# Fitting an antibody to a cellulose-binding domain

How can an antibody grip a surface that mixes large tryptophan rings with small polar side chains and scattered charges? Covering the rings displaces water, but any polar group buried along the way needs a new partner. That is the problem posed by this site, made mostly of strands, on a cellulose binding domain-containing protein from Pseudonocardiaceae.

Target sequence: MATARVTSSWQGGFQADVTVTNTGTARLNGWTVTWAKSGDQTINSLWNGRLTQTGTSVSVDDVGWNGTLAPGASGSFGYTASGATSTPELTCRVR

Starting antibody Fv: VH: EVKLEESGGGLVQPGGSMKLSCVASGFEVEYVPVNWVRQSPEKGLDWVAEIRDGVNGPVTHYAESVKGRFTISRDDSKNSVYLQMNNLRPEDTGIYYCTPKLGDLYYWGQGTLVTVSA VL: DVVMTQTPLSLPVSLGDQASISCRSSQSLSYNGVPYFLHWFLQKPGQSPKLLIYKGSNRASGVPERFSGSGSGTDFTLKISRVEAEDLGVYFCSQDLNFRWTFGGGTKLEIK

A model of the two together, with the target as the first chain:
Amino acid sequence: MATARVTSSWQGGFQADVTVTNTGTARLNGWTVTWAKSGDQTINSLWNGRLTQTGTSVSVDDVGWNGTLAPGASGSFGYTASGATSTPELTCRVR
Amino acid sequence: EVKLEESGGGLVQPGGSMKLSCVASGFEVEYVPVNWVRQSPEKGLDWVAEIRDGVNGPVTHYAESVKGRFTISRDDSKNSVYLQMNNLRPEDTGIYYCTPKLGDLYYWGQGTLVTVSA
Amino acid sequence: DVVMTQTPLSLPVSLGDQASISCRSSQSLSYNGVPYFLHWFLQKPGQSPKLLIYKGSNRASGVPERFSGSGSGTDFTLKISRVEAEDLGVYFCSQDLNFRWTFGGGTKLEIK
């Protein structure tokens, strides 16, 4: 399960954190979070994740140290974007 | 396990130059914000610079006191972060720490001492 | 830059006492009441600083429950419920809003 939260907002941009939580009963050995950018958003910087963008599709893979999650554990990444402040609907695929 | 090894400090005269290195293991510097922070008795802890990933190459930020004189950089193939320091002043004296932020957690190396004195 | 003002500069205590350290920022470090950008560090004698509390109230791994952080906006407090010898050192608050990290002046926790 992945949840985005805006942590700071300014004119023309914002910063958000994404938390990936293992809500299951088995250990996870990696994750990928995907979403569609809304409006005219542009991702400017992303950390603690491996970013891939295609059109409006955004995909973020774990970077190893934050991808192995015991049940109830969480990993995270953060990013900045330009455009209107919003929290996207996230899809999380796990391994 | 996260490990950091700073090096390159020493004694230098005002106006001189010096390059610090931070070799990391346990994570890839490409994907992690990494800072340099210095410490002196007069100023305490004093943030110097940050490098982090951006969509068009690395993004950097600098404290005003070092802008134009210091350059932070990284070499992803060597998993290392550098601080090039030019036109050094006595007030740049201190212990320089490499401080990556993994998720919500800041880590600190043991530091390397830079002394700027005539 | 955001100015961090820390009080007291020196805090002498007896072992077992409660200790309280205050930190004030020149700008809000909170978004929707959550202090995402306020962090506390402890530097023990002869050591590098280590993360103690992040995002106002979250203890870093291995940090005992006697440490607690509170506050939001511009006013923050670190409390130690029962000081032990291993807690002695210098405590720093910090903020990393807008990718510009600044620190308080430090509070030295020492034995009376």

Numbering runs sequentially along each chain. All structures and outcomes here are model predictions, untested by experiment. Each variant is built from, and compared with, the best design so far.

## CDR-H1 and the target's tryptophans

Problem: What does the swap heavy-chain F27→L do?

Solution: It is predicted to be very harmful. F27 rests against target W65, whereas the leucine variant cannot be placed reliably on the target. The flat ring may provide support that a branched side chain cannot.

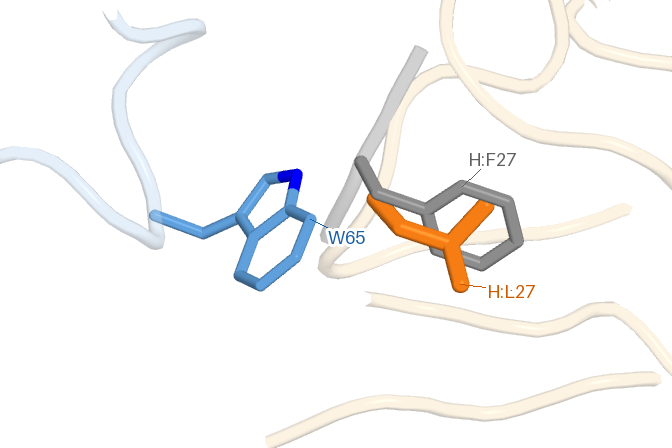
Heavy-chain F27→L near target W65, overlaid on the earlier pose, with the old side chain gray, the new one orange and the target blue. Only one of the repeated predictions is pictured each time, with dashes for its possible hydrogen bonds; the discussion ignores those that don't recur across predictions.

Problem: How does heavy-chain P33→L fare?

Solution: This too is predicted to be very harmful. Proline lies against target W47, and with leucine the binding pose becomes uncertain. Proline's compact shape or its restraint of the backbone may matter.

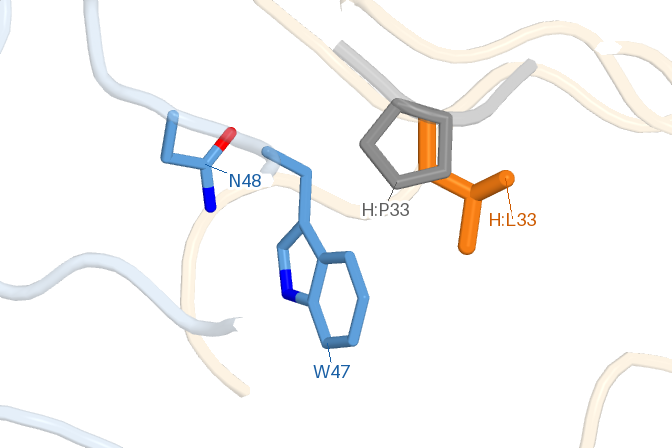
Heavy-chain P33→L beside target W47 and N48.

## CDR-L1 and the target's first strand

Problem: What follows from light-chain F37→H?

Solution: The swap is predicted to be helpful and is kept. Both rings touch target T7 and S8, but histidine adds a hydrogen bond to the T7 backbone. A ring with polar nitrogens plausibly suits this exposed strand.

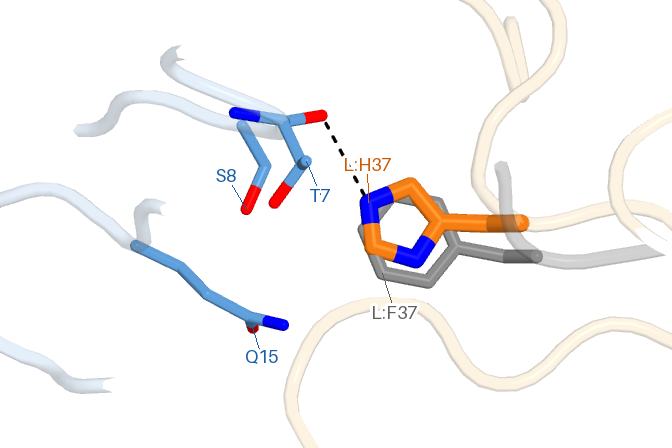
Light-chain F37→H with target T7, S8 and Q15.

Problem: Next door, what about light-chain Y36→P?

Solution: The prediction is that it is harmful. Tyrosine touches target R5 and T7, while proline makes no lasting contact. Light-chain N32, G33 and V34 gain contacts with target R5 or V6, suggesting a rearranged loop, but heavy-chain F27 loses target W65.

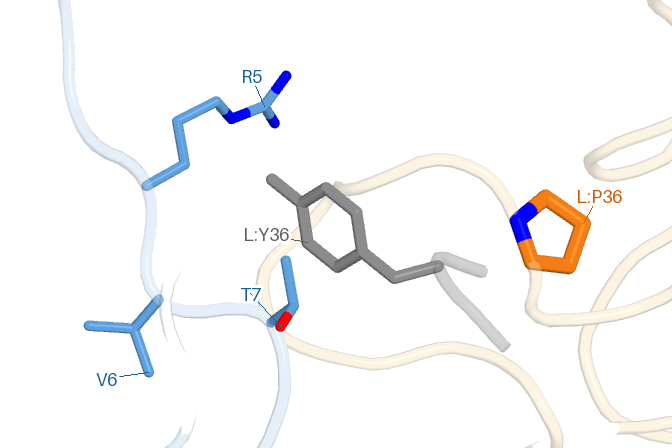
Light-chain Y36→P with target R5, V6 and T7.

Problem: How do heavy-chain D53→Q, in CDR-H2, and light-chain Y31→F and H37→G work together?

Solution: They are predicted to be very harmful. Heavy-chain Q53 reaches target L46 and bonds to the G49 backbone, and light-chain F31 preserves the tyrosine's contacts. However, glycine gives up the histidine's hold on target T7 and S8, and other contacts with target W65, N44 and Q15 disappear. No single swap can be blamed.

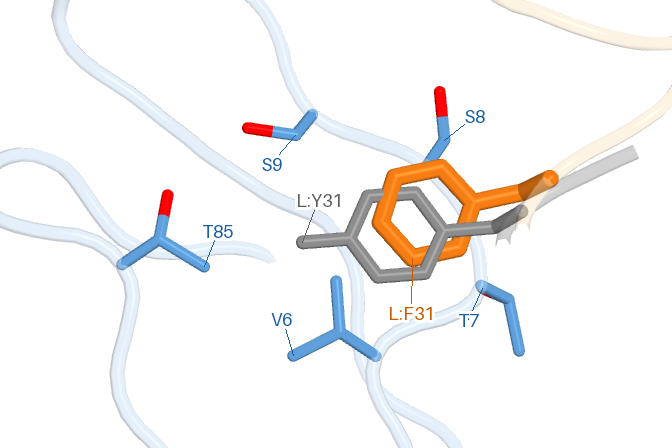
Light-chain Y31→F with target V6 to S9 and T85.

Problem: What happens with light-chain H37→S alone?

Solution: Serine is predicted to be harmful. Histidine's contacts with target T7 and S8 vanish, and light-chain F99 leaves target Q15 and W47. Though polar, serine is probably too short to reach the strand.

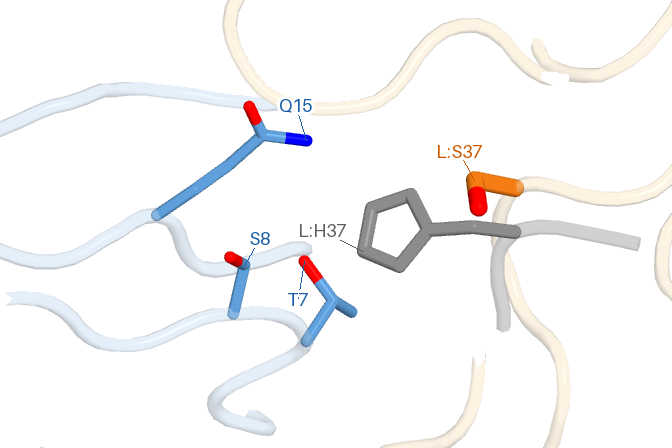
Light-chain H37→S with target T7, S8 and Q15.

Problem: What comes of heavy-chain R52→K and L102→V, in CDR-H2 and CDR-H3, with light-chain Y31→H?

Solution: The combination is predicted to be very harmful. Heavy-chain K52 and V102 still meet target W47 and W65, respectively, but light-chain H31 no longer reaches target S9. Heavy-chain N56 gains hydrogen bonds, while heavy-chain V55 loses its backbone bond to target N44 and heavy-chain F27 loses W65. Chemically similar replacements may together shift the fit.

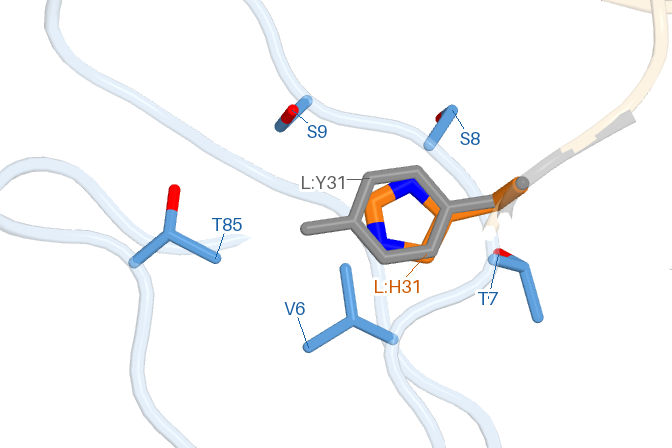
Light-chain Y31→H with target V6 to S9 and T85.

Problem: How does the light chain respond to Y31→I, Y36→L and, in CDR-L2, K55→F?

Solution: This variant is predicted to be very harmful. Light-chain Y31 spans target V6 to S9, whereas isoleucine touches only T7. Leucine keeps the contacts of light-chain Y36, but replacing the lysine removes a salt bridge to target D17. Either loss could contribute, and a new bond from light-chain N98 to target S8 does not compensate.

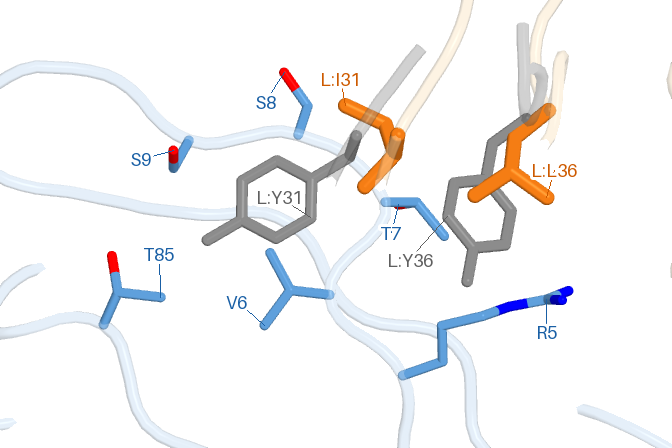
Light-chain Y31→I and Y36→L with target R5 to S9 and T85.

## CDR-H2 and CDR-L1 across the site

Problem: What is the effect of heavy-chain D53→N?

Solution: It is predicted to be helpful and joins light-chain H37 in the best design so far. Aspartate only grazes target S45 and L46, while asparagine hydrogen-bonds to S45 through its own backbone. Aspartate could make that bond too, so removing a charge near these neutral residues may be the real benefit.

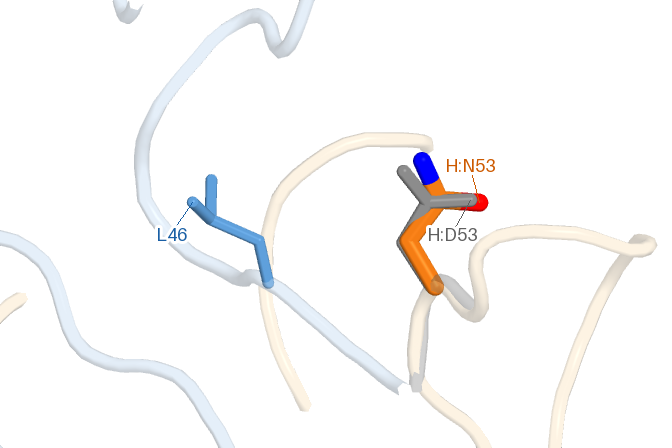
Heavy-chain D53→N beside target L46.

Problem: What if heavy-chain N53→D accompanies light-chain Y31→F and H37→Y?

Solution: The set is predicted to be harmful. Heavy-chain D53 keeps the bond to target S45, light-chain F31 keeps its contacts, and light-chain Y37 even adds hydrogen bonding to target T7. The contacts do not explain the decline, though the variant does undo a helpful swap.

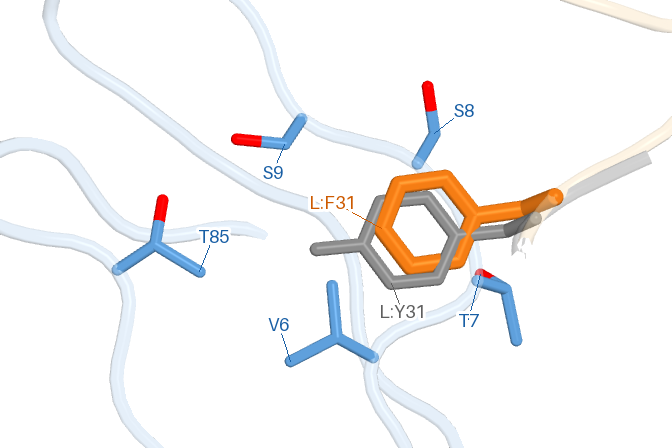
Light-chain Y31→F with target V6 to S9 and T85.

Problem: How about heavy-chain G54→S with light-chain Y31→F and, in CDR-L3, N98→G?

Solution: Together they are predicted to be very harmful. Serine gains a bond to the target N44 backbone, phenylalanine retains its contacts, and the new glycine loses only a glancing touch on target W10. Contacts offer little explanation; removing or adding glycine may alter loop shape.

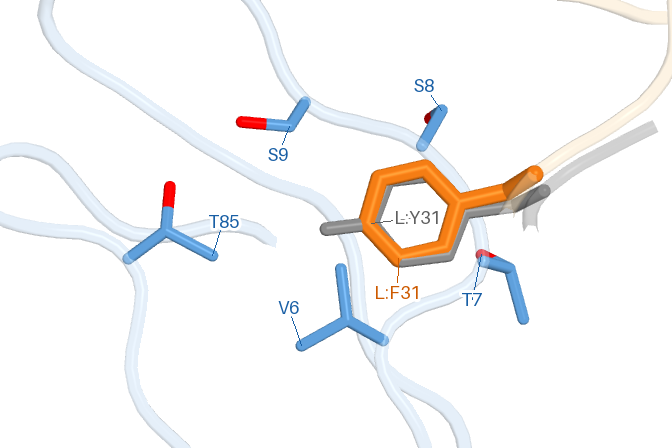
Light-chain Y31→F beside target V6 to S9 and T85.

Problem: What does light-chain Y36→F change?

Solution: It is predicted to be harmless, with no clear gain, and is not kept. The ring still touches target T7 and also meets R5, while heavy-chain N53 loses its bond to target S45. The tyrosine hydroxyl appears dispensable.

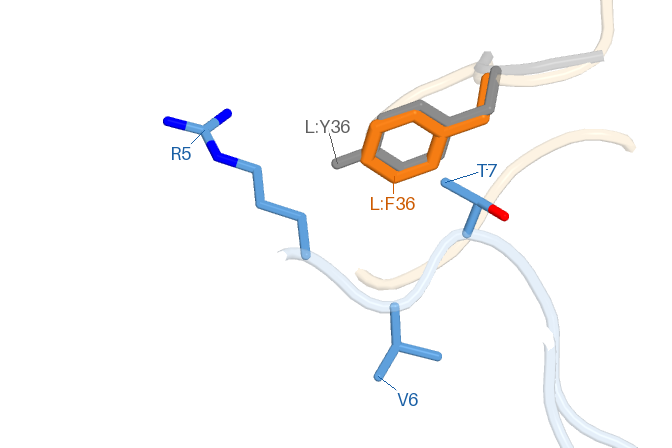
Light-chain Y36→F with target R5, V6 and T7.

## CDR-H3 and the surrounding loops

Problem: What results from heavy-chain R52→F and G103→D with light-chain Y36→F?

Solution: The trio is predicted to be helpful, and all are carried forward. Heavy-chain G103 hardly reaches the target, but aspartate nestles against target W65, G75 and S76, accepting hydrogen bonds from N66 and the S76 backbone. Heavy-chain F52 keeps target W47 and adds S45, and heavy-chain N53 now pairs with the target L46 backbone. Light-chain F36 touches target R5 and T7. Since it made little difference alone, the heavy-chain swaps probably drive the gain, though their shares are unknown.

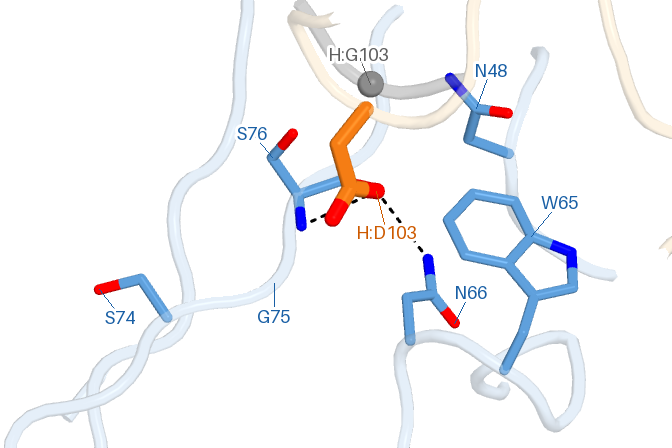
Heavy-chain G103→D with target N48, W65, N66 and S74 to S76.

Problem: How do heavy-chain K101→Y and light-chain Y31→L and H37→Q fare?

Solution: They are predicted to be very harmful, leaving no dependable pose. The lysine only brushes target N48, but both light-chain rings lie along the strand around target T7. Losing them is a plausible cause, although the added tyrosine could also interfere.

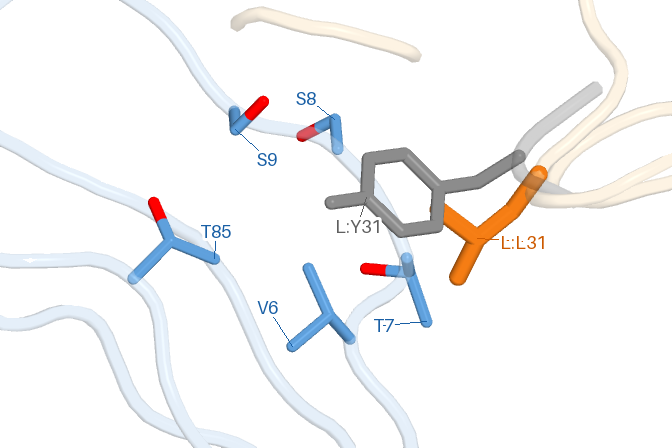
Light-chain Y31→L overlaid on the earlier pose, with target V6 to S9 and T85.

Problem: What about heavy-chain V55→A and D103→I with light-chain Y31→S?

Solution: These swaps are predicted to be very harmful. Alanine keeps the backbone bond to target N44 but loses I43. Isoleucine touches target W65 but cannot replace aspartate's hydrogen bonds. Serine bonds to the target V6 backbone yet covers less of the strand. Any of these losses could matter.

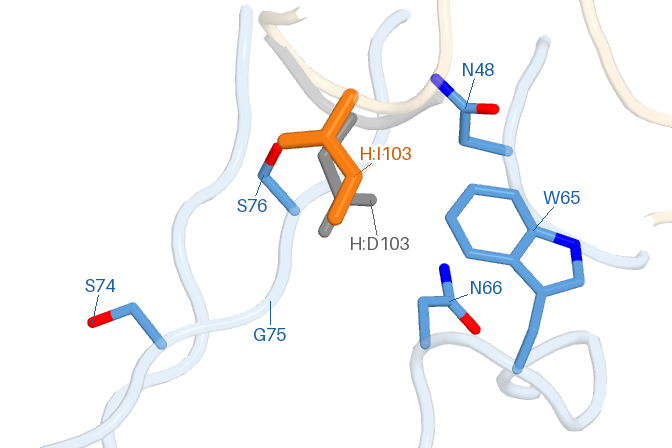
Heavy-chain D103→I with target N48, W65, N66 and S74 to S76.

Problem: What does heavy-chain L102→F do?

Solution: It is predicted to be very harmful. Both side chains meet target W65, but neighbouring heavy-chain D103 loses its bond to target N66 and its fit against G75 and S76. The larger ring probably displaces the loop.

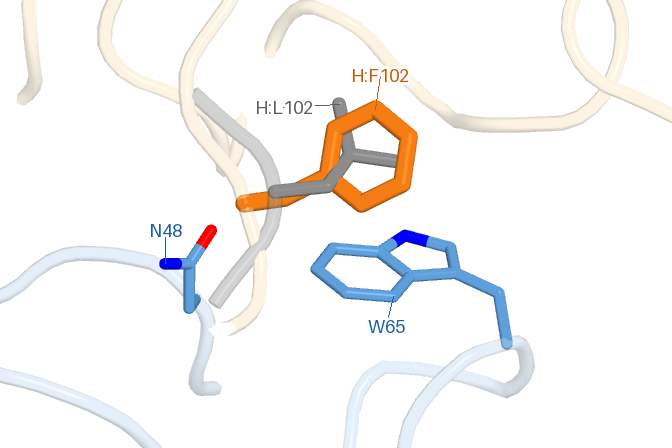
Heavy-chain L102→F with target N48 and W65.

## What this target wants

The best design carries heavy-chain R52→F, D53→N and G103→D and light-chain Y36→F and F37→H. It is predicted to be far better than the start, with a confidently modelled interface.

Final sequence: VH: EVKLEESGGGLVQPGGSMKLSCVASGFEVEYVPVNWVRQSPEKGLDWVAEIFNGVNGPVTHYAESVKGRFTISRDDSKNSVYLQMNNLRPEDTGIYYCTPKLDDLYYWGQGTLVTVSA VL: DVVMTQTPLSLPVSLGDQASISCRSSQSLSYNGVPFHLHWFLQKPGQSPKLLIYKGSNRASGVPERFSGSGSGTDFTLKISRVEAEDLGVYFCSQDLNFRWTFGGGTKLEIK

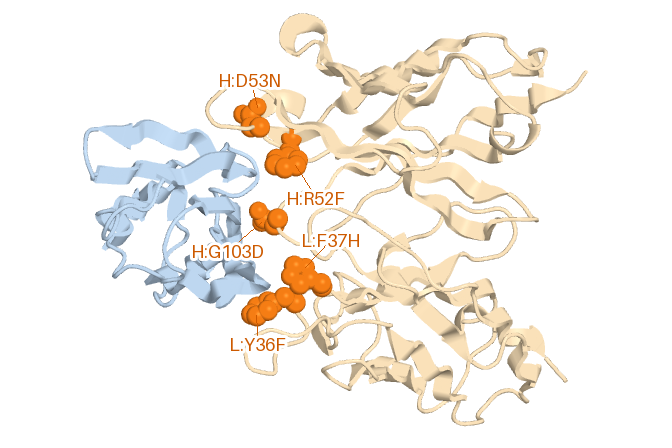
The final complex, with the target pale blue, the binder pale orange and changed side chains as orange spheres.

The predictions favor closely fitted cover for the target's tryptophans: aromatic heavy-chain F27 and medium-sized L102 at W65, and compact heavy-chain P33 at W47, alongside heavy-chain F52 and light-chain F99.

Along the target's first strand, they favor rings: light-chain H37 for reach and a backbone hydrogen bond, and tyrosine or phenylalanine at light-chain 36. Light-chain Y31 seems worth keeping, though it is never swapped alone.

They also favor neutral heavy-chain N53 beside target L46 and, less certainly, a short hydrogen-bond acceptor such as heavy-chain D103 near target N66 and S76. The final model retains heavy-chain backbone bonds from Y31 to target N48 and V55 to target N44, plus salt bridges from heavy-chain E28 to target R50 and light-chain K55 to target D17.

The swaps to avoid, on these predictions, are leucine at heavy-chain 27 or 33, a bulky ring at heavy-chain 102, proline at light-chain 36 and very small side chains at light-chain 37.